# Side-chain swaps in a minibinder against a Zymobacter cobalamin biosynthesis protein

The starting design was a helical, 93-residue minibinder modelled against a cobalamin biosynthesis protein from Zymobacter, possibly just one domain of it.

Target: MRGFVMGIGCRAACSLDTLLSLFRQMEQRLETPSGPLRAIACWAPRQHHAALTTFAHTLNVPLEAWSTTALATYAPDLSHRSASLYERTGLWGIAEAAALASAQVRSAQPPQLWITRCISSTHDATGAIARY

Starting binder: MVSEERKKELLEVVKKLKEEGADSAMPMLAVLVLEYGMSVEEAAEVYAEAFKDELAELDPEDIEEQVRKAVEEGRKDPEKLKEYIERFKKLLQ

This is the structural model for those sequences.
């Protein structure tokens, strides 16, 4: 059974409402049938972020956290790259890499970015969707 | 220090250069401080606004320190600095 995963990058102040709005915006762009959402994925330092954990719980999926080393392996697959993020973290992008990482563990085939990086209207979260 | 009007003009130049595909914020931050006399704090505000999309994925660690580093690097690379000064002047016309 195919499905999709959503990767999230966010600032510390990001709210649950921002995350829910971003998800609804992106979900509307999916081809139907999309299959189910299987996980919310993030960079490991965000794994205890209150709004993000509540977001995954609200959507009834696990929050999956990925190390910097794991996310860095997806650099060639990113559609959007941020030099400022790279200078701070060694990662060219978080949302897309996290989505790909969580999709990768669910399939023997290479995962695909289905919706590339979107930025919340509040400019404090990014989202991406990967399919498998 | 610069006037609020000048700060708004320079912010629009930075946004324009970013839209034209400028590879890094660092040369532009150096120009703001070294050529146009912005304080580190003023240039940091311009950076945070002009690059807010790039900053959406993770809190910046220390924007003012990034500006100071950019100024230091700009002093070490006068050809890059001169290139960006000319680009700023063209857009301020």
């Amino acid at each position: 059974m195919r499905g999709f995963v959503m990767g999230i990058g966010c600032r510390a102040a990001c709210s649950l409402d921002t995350l829910l709005s971003l998800f609804r915006q992106m979900e509307q762009r999916l081809e139907t049938p999309s299959g189910p959402l299987r996980a919310i994925a993030c960079w490991a330092p965000r794994q205890h972020h209150a709004a993000l954990t509540t977001f995954a719980h609200t959507l009834n999926v696990p929050l999956e956290a990925w190390s910097t080393t794991a996310l860095a392996t997806y650099a060639p697959d990113l559609s959007h790259r941020s030099a400022s993020l790279y200078e701070r973290t060694g990662l060219w992008g978080i949302a897309e890499a996290a989505a790909l990482a969580s999709a990768q563990v669910r399939s023997a085939q290479p995962p695909q970015l289905w919706i590339t990086r979107c930025i919340s209207s509040t400019h404090d979260a990014t989202g991406a969707i990967a399919r498998y | 220090m610069v006037s609020e009007e000048r700060k708004k003009e320079l912010l629009e130049v930075v946004k324009k250069l970013k839209e034209e595909g400028a590879d890094s914020a660092m040369p532009m931050l150096a120009v703001l401080v070294l050529e146009y006399g912005m304080s580190v704090e003023e240039a940091a505000e311009v950076y945070a606004e002009a690059f807010k999309d790039e900053l959406a994925e993770l809190d910046p660690e220390d924007i003012e320190e990034q500006v100071r580093k950019a100024v230091e690097e700009g002093r070490k690379d006068p050809e890059k600095l001169k290139e960006y000064i000319e680009r700023f002047k063209k857009l301020l016309q």

The binder met the target mainly through the end of helix 3 and the following loop. From the helix, Lys52, Asp53 and Ala56 rested against the target's His123, Ile119 and Asp124, respectively. From the loop, Glu57 reached the target's Gly9, Ile94 and Thr126, Leu58 touched its Leu85, and Asp59 paired with its Arg46.

All structures here were computed, so every effect on binding is a prediction and not a measurement.

## Round 1: Glu57 to Thr, Asp59 to Trp

In this binder, swapping Glu57 to Thr and Asp59 to Trp sharply reduced predicted binding. Glu57 had hydrogen-bonded to the target's Thr126 and Ala95 backbone, while Asp59 had formed the Arg46 salt bridge. The variant had no reliable placement. Removing both loop carboxylates was a plausible cause, though their effects could not be separated.

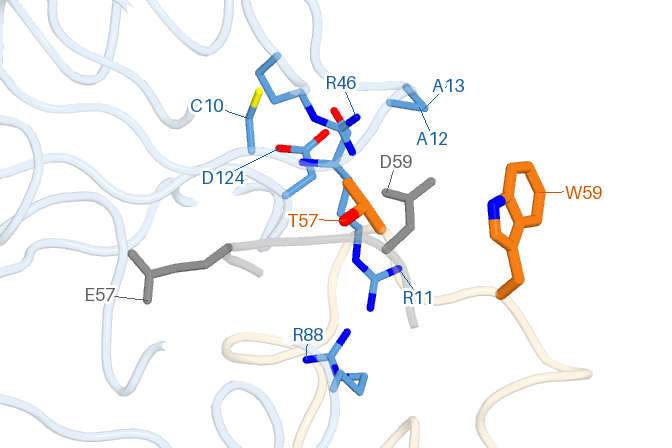
Glu57 to Thr and Asp59 to Trp, overlaid on the earlier pose near target Arg11, Ala12 and Arg46, with old side chains gray, new ones orange and target residues blue. Here and below, any dashes link polar atoms that lie close in one sampled model; the text goes by what most predictions agree on, which may be fewer bonds.

## Round 2: Ala56 to Thr, Glu57 to Ile

Predicted affinity after Ala56 to Thr and Glu57 to Ile stood far below that of the running best, still the starting design. The docking became uncertain. Threonine added bulk where Ala56 had met the target's Asp124, and isoleucine could not reproduce glutamate's side-chain hydrogen bonds. Either could have mattered.

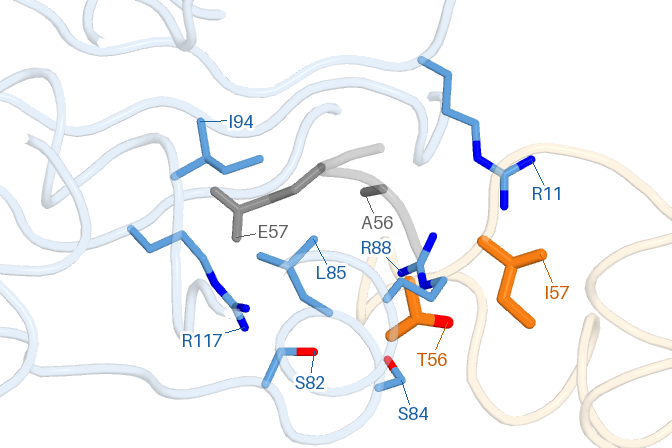
Ala56 to Thr and Glu57 to Ile on the earlier pose, near target Arg11, Leu85 and Ile94.

## Round 3: Ser24 to Asp, Glu57 to Asn

For Ser24 to Asp with Glu57 to Asn, the computed verdict was a badly impaired binder. No dependable pose emerged. Ser24, in a loop, had grazed the target's Glu87, which an aspartate might repel. Asparagine kept position 57 polar, but shortened it and removed its charge.

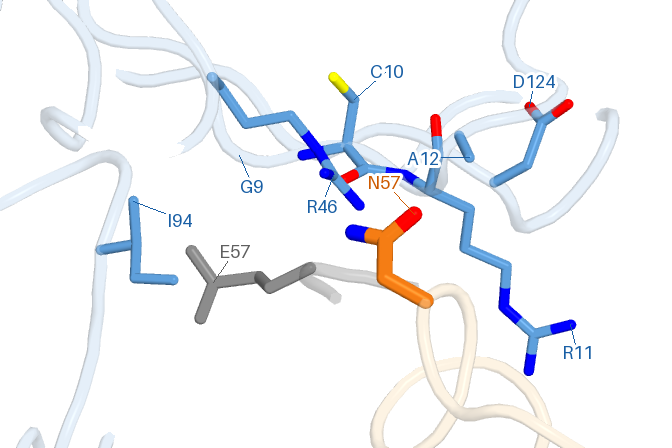
Glu57 to Asn on the earlier pose, near target Gly9, Cys10 and Ile94.

## Round 4: Leu55 to Met, Glu57 to Gln

Swapping Leu55 to Met and Glu57 to Gln greatly weakened modelled binding and left the pose unresolved. Leu55 had bonded to the target's Arg11 through its backbone, which methionine could also do in principle. Glutamine nearly matches glutamate in shape, so the lost charge was a suspect, but the methionine could not be cleared.

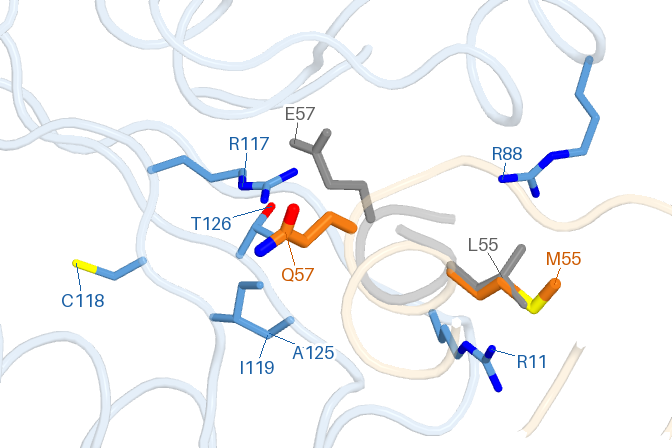
Leu55 to Met and Glu57 to Gln on the earlier pose, near target Arg11 and Thr126.

## Round 5: Asp59 to Lys

With Asp59 to Lys alone, expected affinity fell far below the running best. The aspartate had lain against the target's Arg11 and Ala12, bonding to the Ala12 backbone and pairing with Arg46. The lysine variant could not be placed with confidence, probably because it brought a positive charge to these arginines.

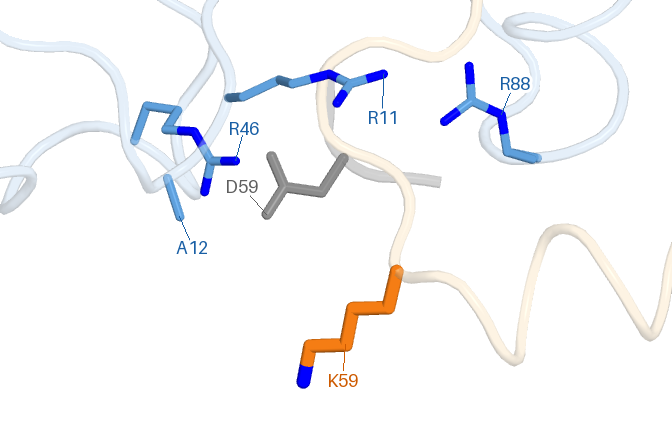
Asp59 to Lys on the earlier pose, near target Arg11, Ala12 and Arg46.

## Round 6: Asp23 to Leu, Leu58 to Pro

The variant with Asp23 to Leu and Leu58 to Pro was predicted to be a much poorer binder. Its position on the target was unclear. Asp23, in a loop, had only brushed the target's Ala83, whereas Leu58 had made hydrophobic contact with Leu85. Proline may have sacrificed that contact or distorted the binding loop, though it was not tested alone.

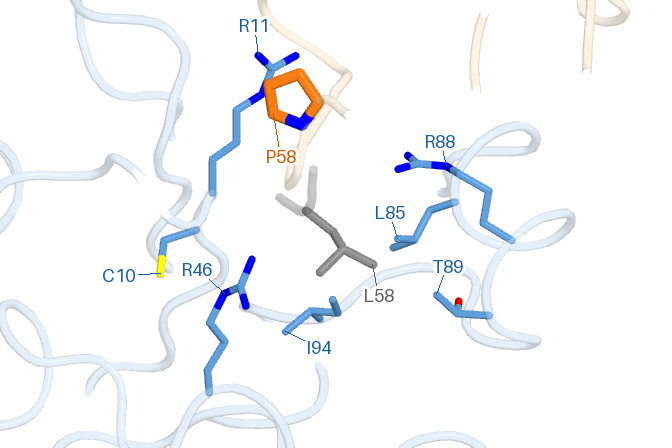
Leu58 to Pro on the earlier pose, near target Leu85, Arg88 and Thr89.

## Round 7: Leu55 to Met, Asp59 to His

Here, Leu55 to Met with Asp59 to His cut predicted binding severely and gave no trustworthy pose. Histidine cannot replace an acid in a salt bridge with the target's Arg46. That fitted the lysine result, although Met55 again complicated the reading.

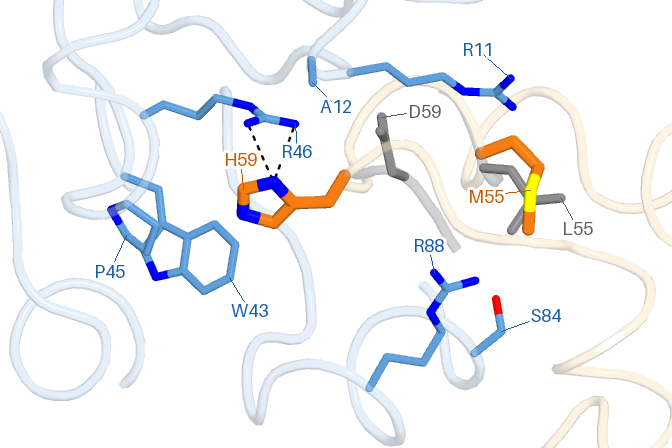
Leu55 to Met and Asp59 to His near target Arg11, Ala12 and Arg46.

## Round 8: Lys52 to Arg, Glu57 to Ala

Computed affinity after Lys52 to Arg and Glu57 to Ala was far under the running best, with no settled binding mode. Arginine preserved the charge beside the target's His123 but enlarged the side chain. Alanine removed most of what had reached its Gly9, Ile94 and Thr126, arguably the greater disruption.

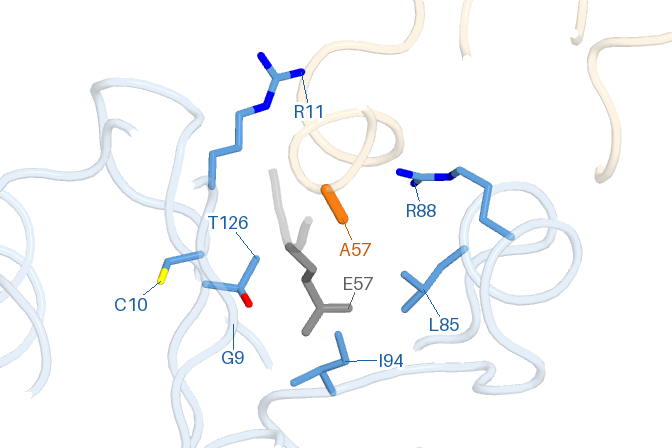
Glu57 to Ala on the earlier pose, near target Gly9, Ile94 and Thr126.

## Round 9: Asp23 to Thr, Asp59 to Glu

Asp23 to Thr with Asp59 to Glu yielded a roughly equivalent binder in the prediction. Thr23 skimmed the target's Ala83 and Ser84. Glu59 gave up Arg46 and the Ala12 backbone but formed a salt bridge with Arg11, suggesting that an acid here could use either arginine. Elsewhere, Glu57 gained contact with the target's Gly93, while the Leu55 bond to Arg11 and the Leu58 contact with Leu85 disappeared. The starting design remained the running best.

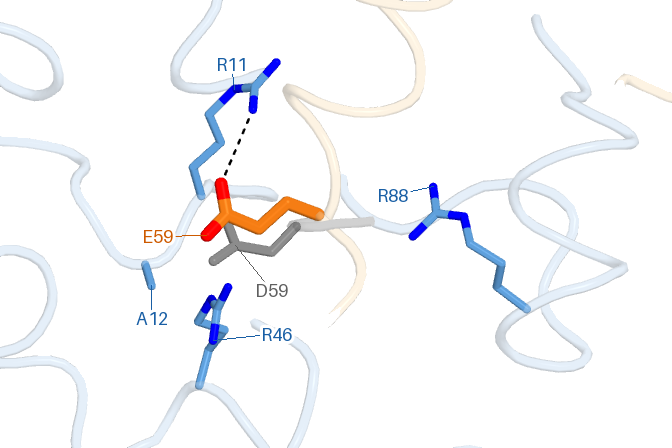
Asp59 to Glu near target Arg11, Ala12 and Arg46.

## Round 10: Glu54 to Trp, Leu55 to Met

Changing Glu54 to Trp and Leu55 to Met, both in helix 3, strongly lowered predicted binding. The pose became doubtful. Glu54 had only lightly touched the target's Ser82 and Ser84, so the old contacts explained little. Tryptophan's bulk or the methionine could have been responsible.

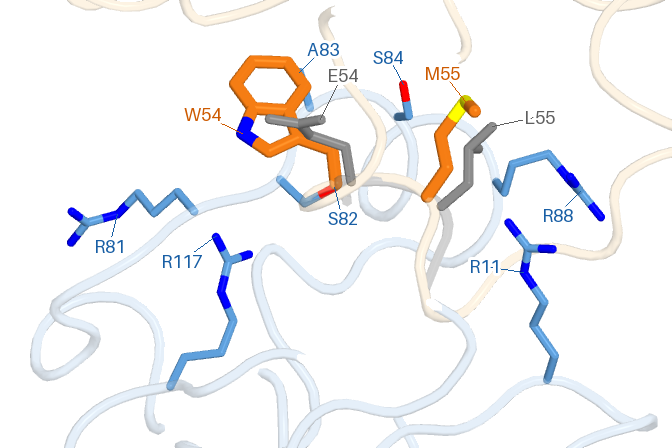
Glu54 to Trp and Leu55 to Met near target Arg11, Ser82 and Ser84.

## Round 11: Lys52 to Arg, Glu57 to Pro

After Lys52 to Arg and Glu57 to Pro, modelled affinity lay far beneath the running best, without a credible docking. Proline offered no side-chain partner for the target's Thr126 and would have constrained the loop. Arg52, by the target's His123, was again a possible contributor.

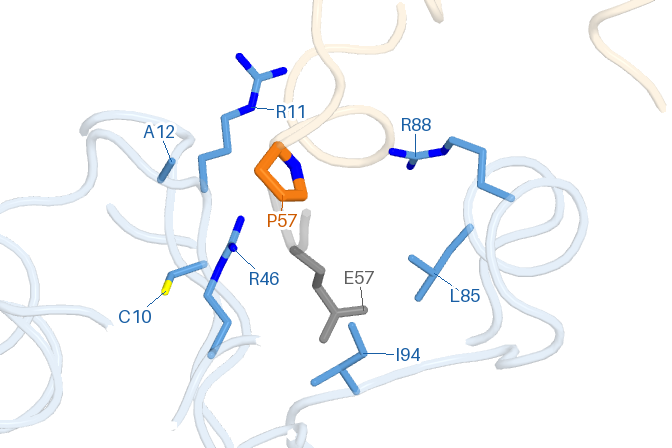
Glu57 to Pro on the earlier pose, near target Cys10, Leu85 and Ile94.

## Round 12: Ala44 to Lys, Glu57 to Asp

The computed verdict on Ala44 to Lys with Glu57 to Asp was an improved binder. Position 44, in helix 3, had no consistent target contact before or after. Asp57 retained the target's Gly9 and the Thr126 hydrogen bond but lost Ile94 and the Ala95 backbone. It was the only replacement tried here that kept the negative charge, which may be why it was tolerated. The thinner contacts did not explain the gain, and both swaps entered the new running best.

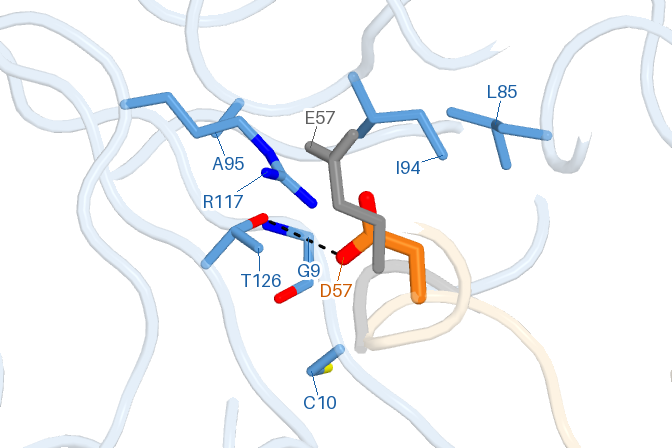
Glu57 to Asp near target Gly9, Ile94, Ala95 and Thr126.

## Round 13: Gln66 to Phe

In this updated binder, Gln66 to Phe drastically reduced predicted binding. Gln66, in helix 4, had leaned on the target's Arg88 and hydrogen-bonded to its Ser84 backbone. A phenyl ring cannot supply that bond, which may explain why the variant found no convincing pose.

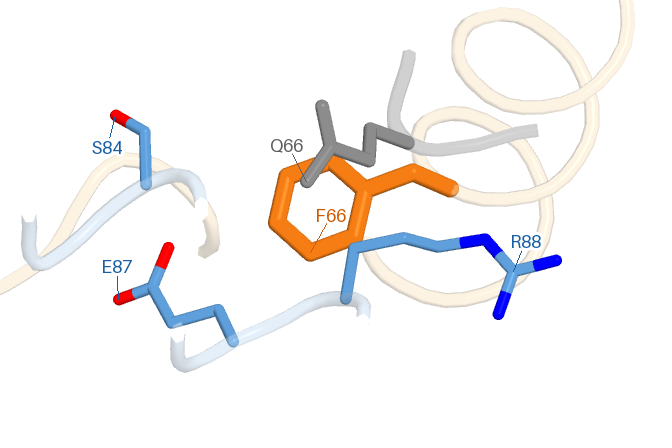
Gln66 to Phe near target Ser84, Glu87 and Arg88.

## Round 14: Lys52 to Asn

Expected affinity after Lys52 to Asn stood far below the running best, and the placement was unreliable. Lysine's long side chain had rested against the target's His123. The shorter, neutral asparagine may have lacked the reach or the charge that suited this spot.

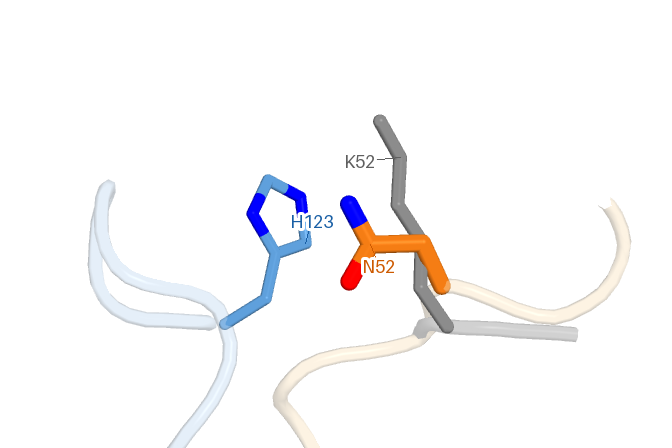
Lys52 to Asn on the earlier pose, beside target His123.

## Round 15: Asp53 to Glu, Ile63 to Asp

Asp53 to Glu with Ile63 to Asp produced a greatly improved binder by prediction. Glu53 kept the contact with the target's Ile119 and a backbone bond to Arg117, but lost the His123 hydrogen bond. In helix 4, Ile63 had scarcely reached the target's Arg11, whereas Asp63 formed a salt bridge with Arg88.

The binder's Tyr47 switched its hydrogen bond from the target's Ser84 to Arg88, the Asp59 backbone also bonded to Arg88, and Pro60 settled against Arg11. Backbone bonds from Glu54 to the target's Ser82 and from Ala56 to its Arg11 were lost. The network around Arg88 was a plausible source of the gain, but neither swap was isolated. Both were carried forward.

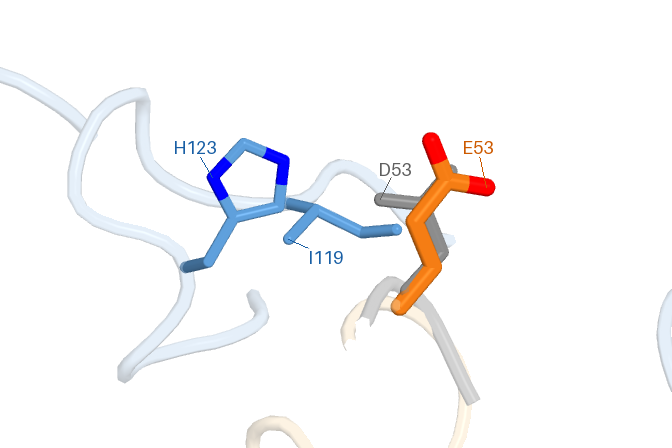
Asp53 to Glu near target Ile119 and His123.

## Round 16: Ala25 to His, Met26 to Tyr

In helix 2, swapping Ala25 to His and Met26 to Tyr sharply decreased modelled binding. His25 hydrogen-bonded to the target's Ser84 and Glu87, which alanine had only grazed, while Tyr26 lost most of methionine's contact with Glu87. The binder's Glu54, Leu55 and Ala56 also gained contacts, so the contacts did not account for a drop this large.

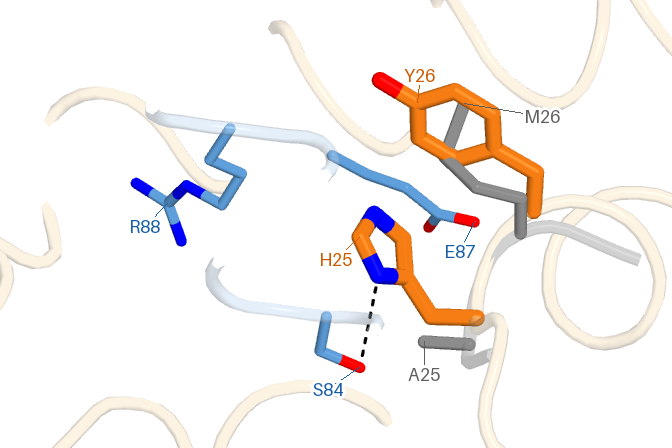
Ala25 to His and Met26 to Tyr near target Ser84, Glu87 and Arg88.

## Round 17: Gln66 to Phe

On the current running best, Gln66 to Phe raised predicted affinity. By now Gln66 touched the target's Arg88 without bonding to Ser84, so replacing it presumably cost less than in round 13. Phe66 lay against both Glu87 and Arg88, and an aromatic ring suits arginine's flat, charged end. The backbones of the binder's Asp23, Ala25 and Met26 gained bonds to the target's Ser84 or Glu87, while Asp59 lost its backbone bond to Arg88. The swap was kept.

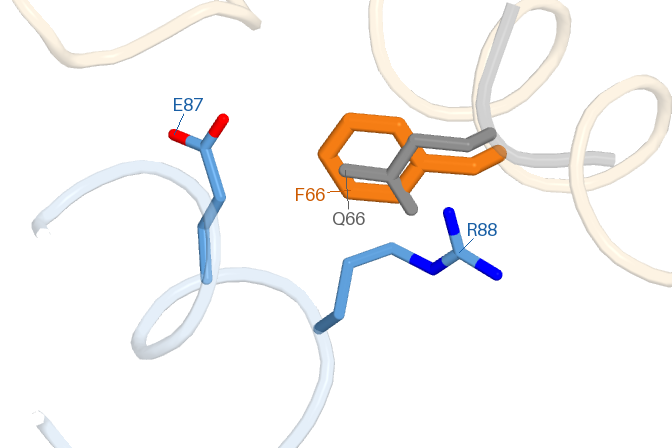
Gln66 to Phe near target Glu87 and Arg88.

## What this target wants from a binder

The best design came from round 17 and carried Ala44 to Lys, Asp53 to Glu, Glu57 to Asp, Ile63 to Asp and Gln66 to Phe. It had a confidently modelled interface and was predicted to bind far better than the start.

Final binder: MVSEERKKELLEVVKKLKEEGADSAMPMLAVLVLEYGMSVEEAKEVYAEAFKEELADLDPEDDEEFVRKAVEEGRKDPEKLKEYIERFKKLLQ

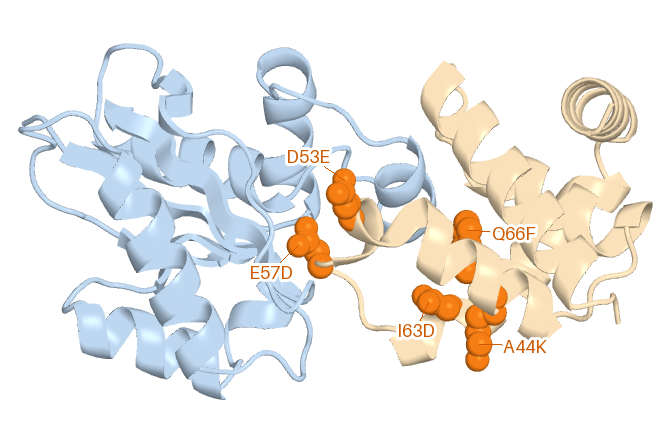
The final complex, with the target pale blue, the binder pale orange and side chains that differ from the start as orange spheres.

The predictions favored an acidic binding loop: Asp57 by the target's Gly9 and Thr126, and Asp or Glu at 59 by its Arg46 or Arg11. Between them, hydrophobic Leu58 lay against the target's Leu85, Arg88 and Thr89. In helix 3, they favored keeping Lys52 against the target's His123, with Glu53 beside its Ile119.

Around the target's Arg88, the favored arrangement combined an acid at binder position 63, a hydrogen bond from Tyr47 and an aromatic ring at 66. That ring helped only in the later background, where it displaced no hydrogen bond to Ser84.

The predictions argued against a positive charge at 59 and asparagine at 52. Variants with a non-acidic residue at 57 or 59, methionine at 55, proline at 58 or large rings at 25 and 26 also fared poorly, although paired swaps left the individual blame uncertain.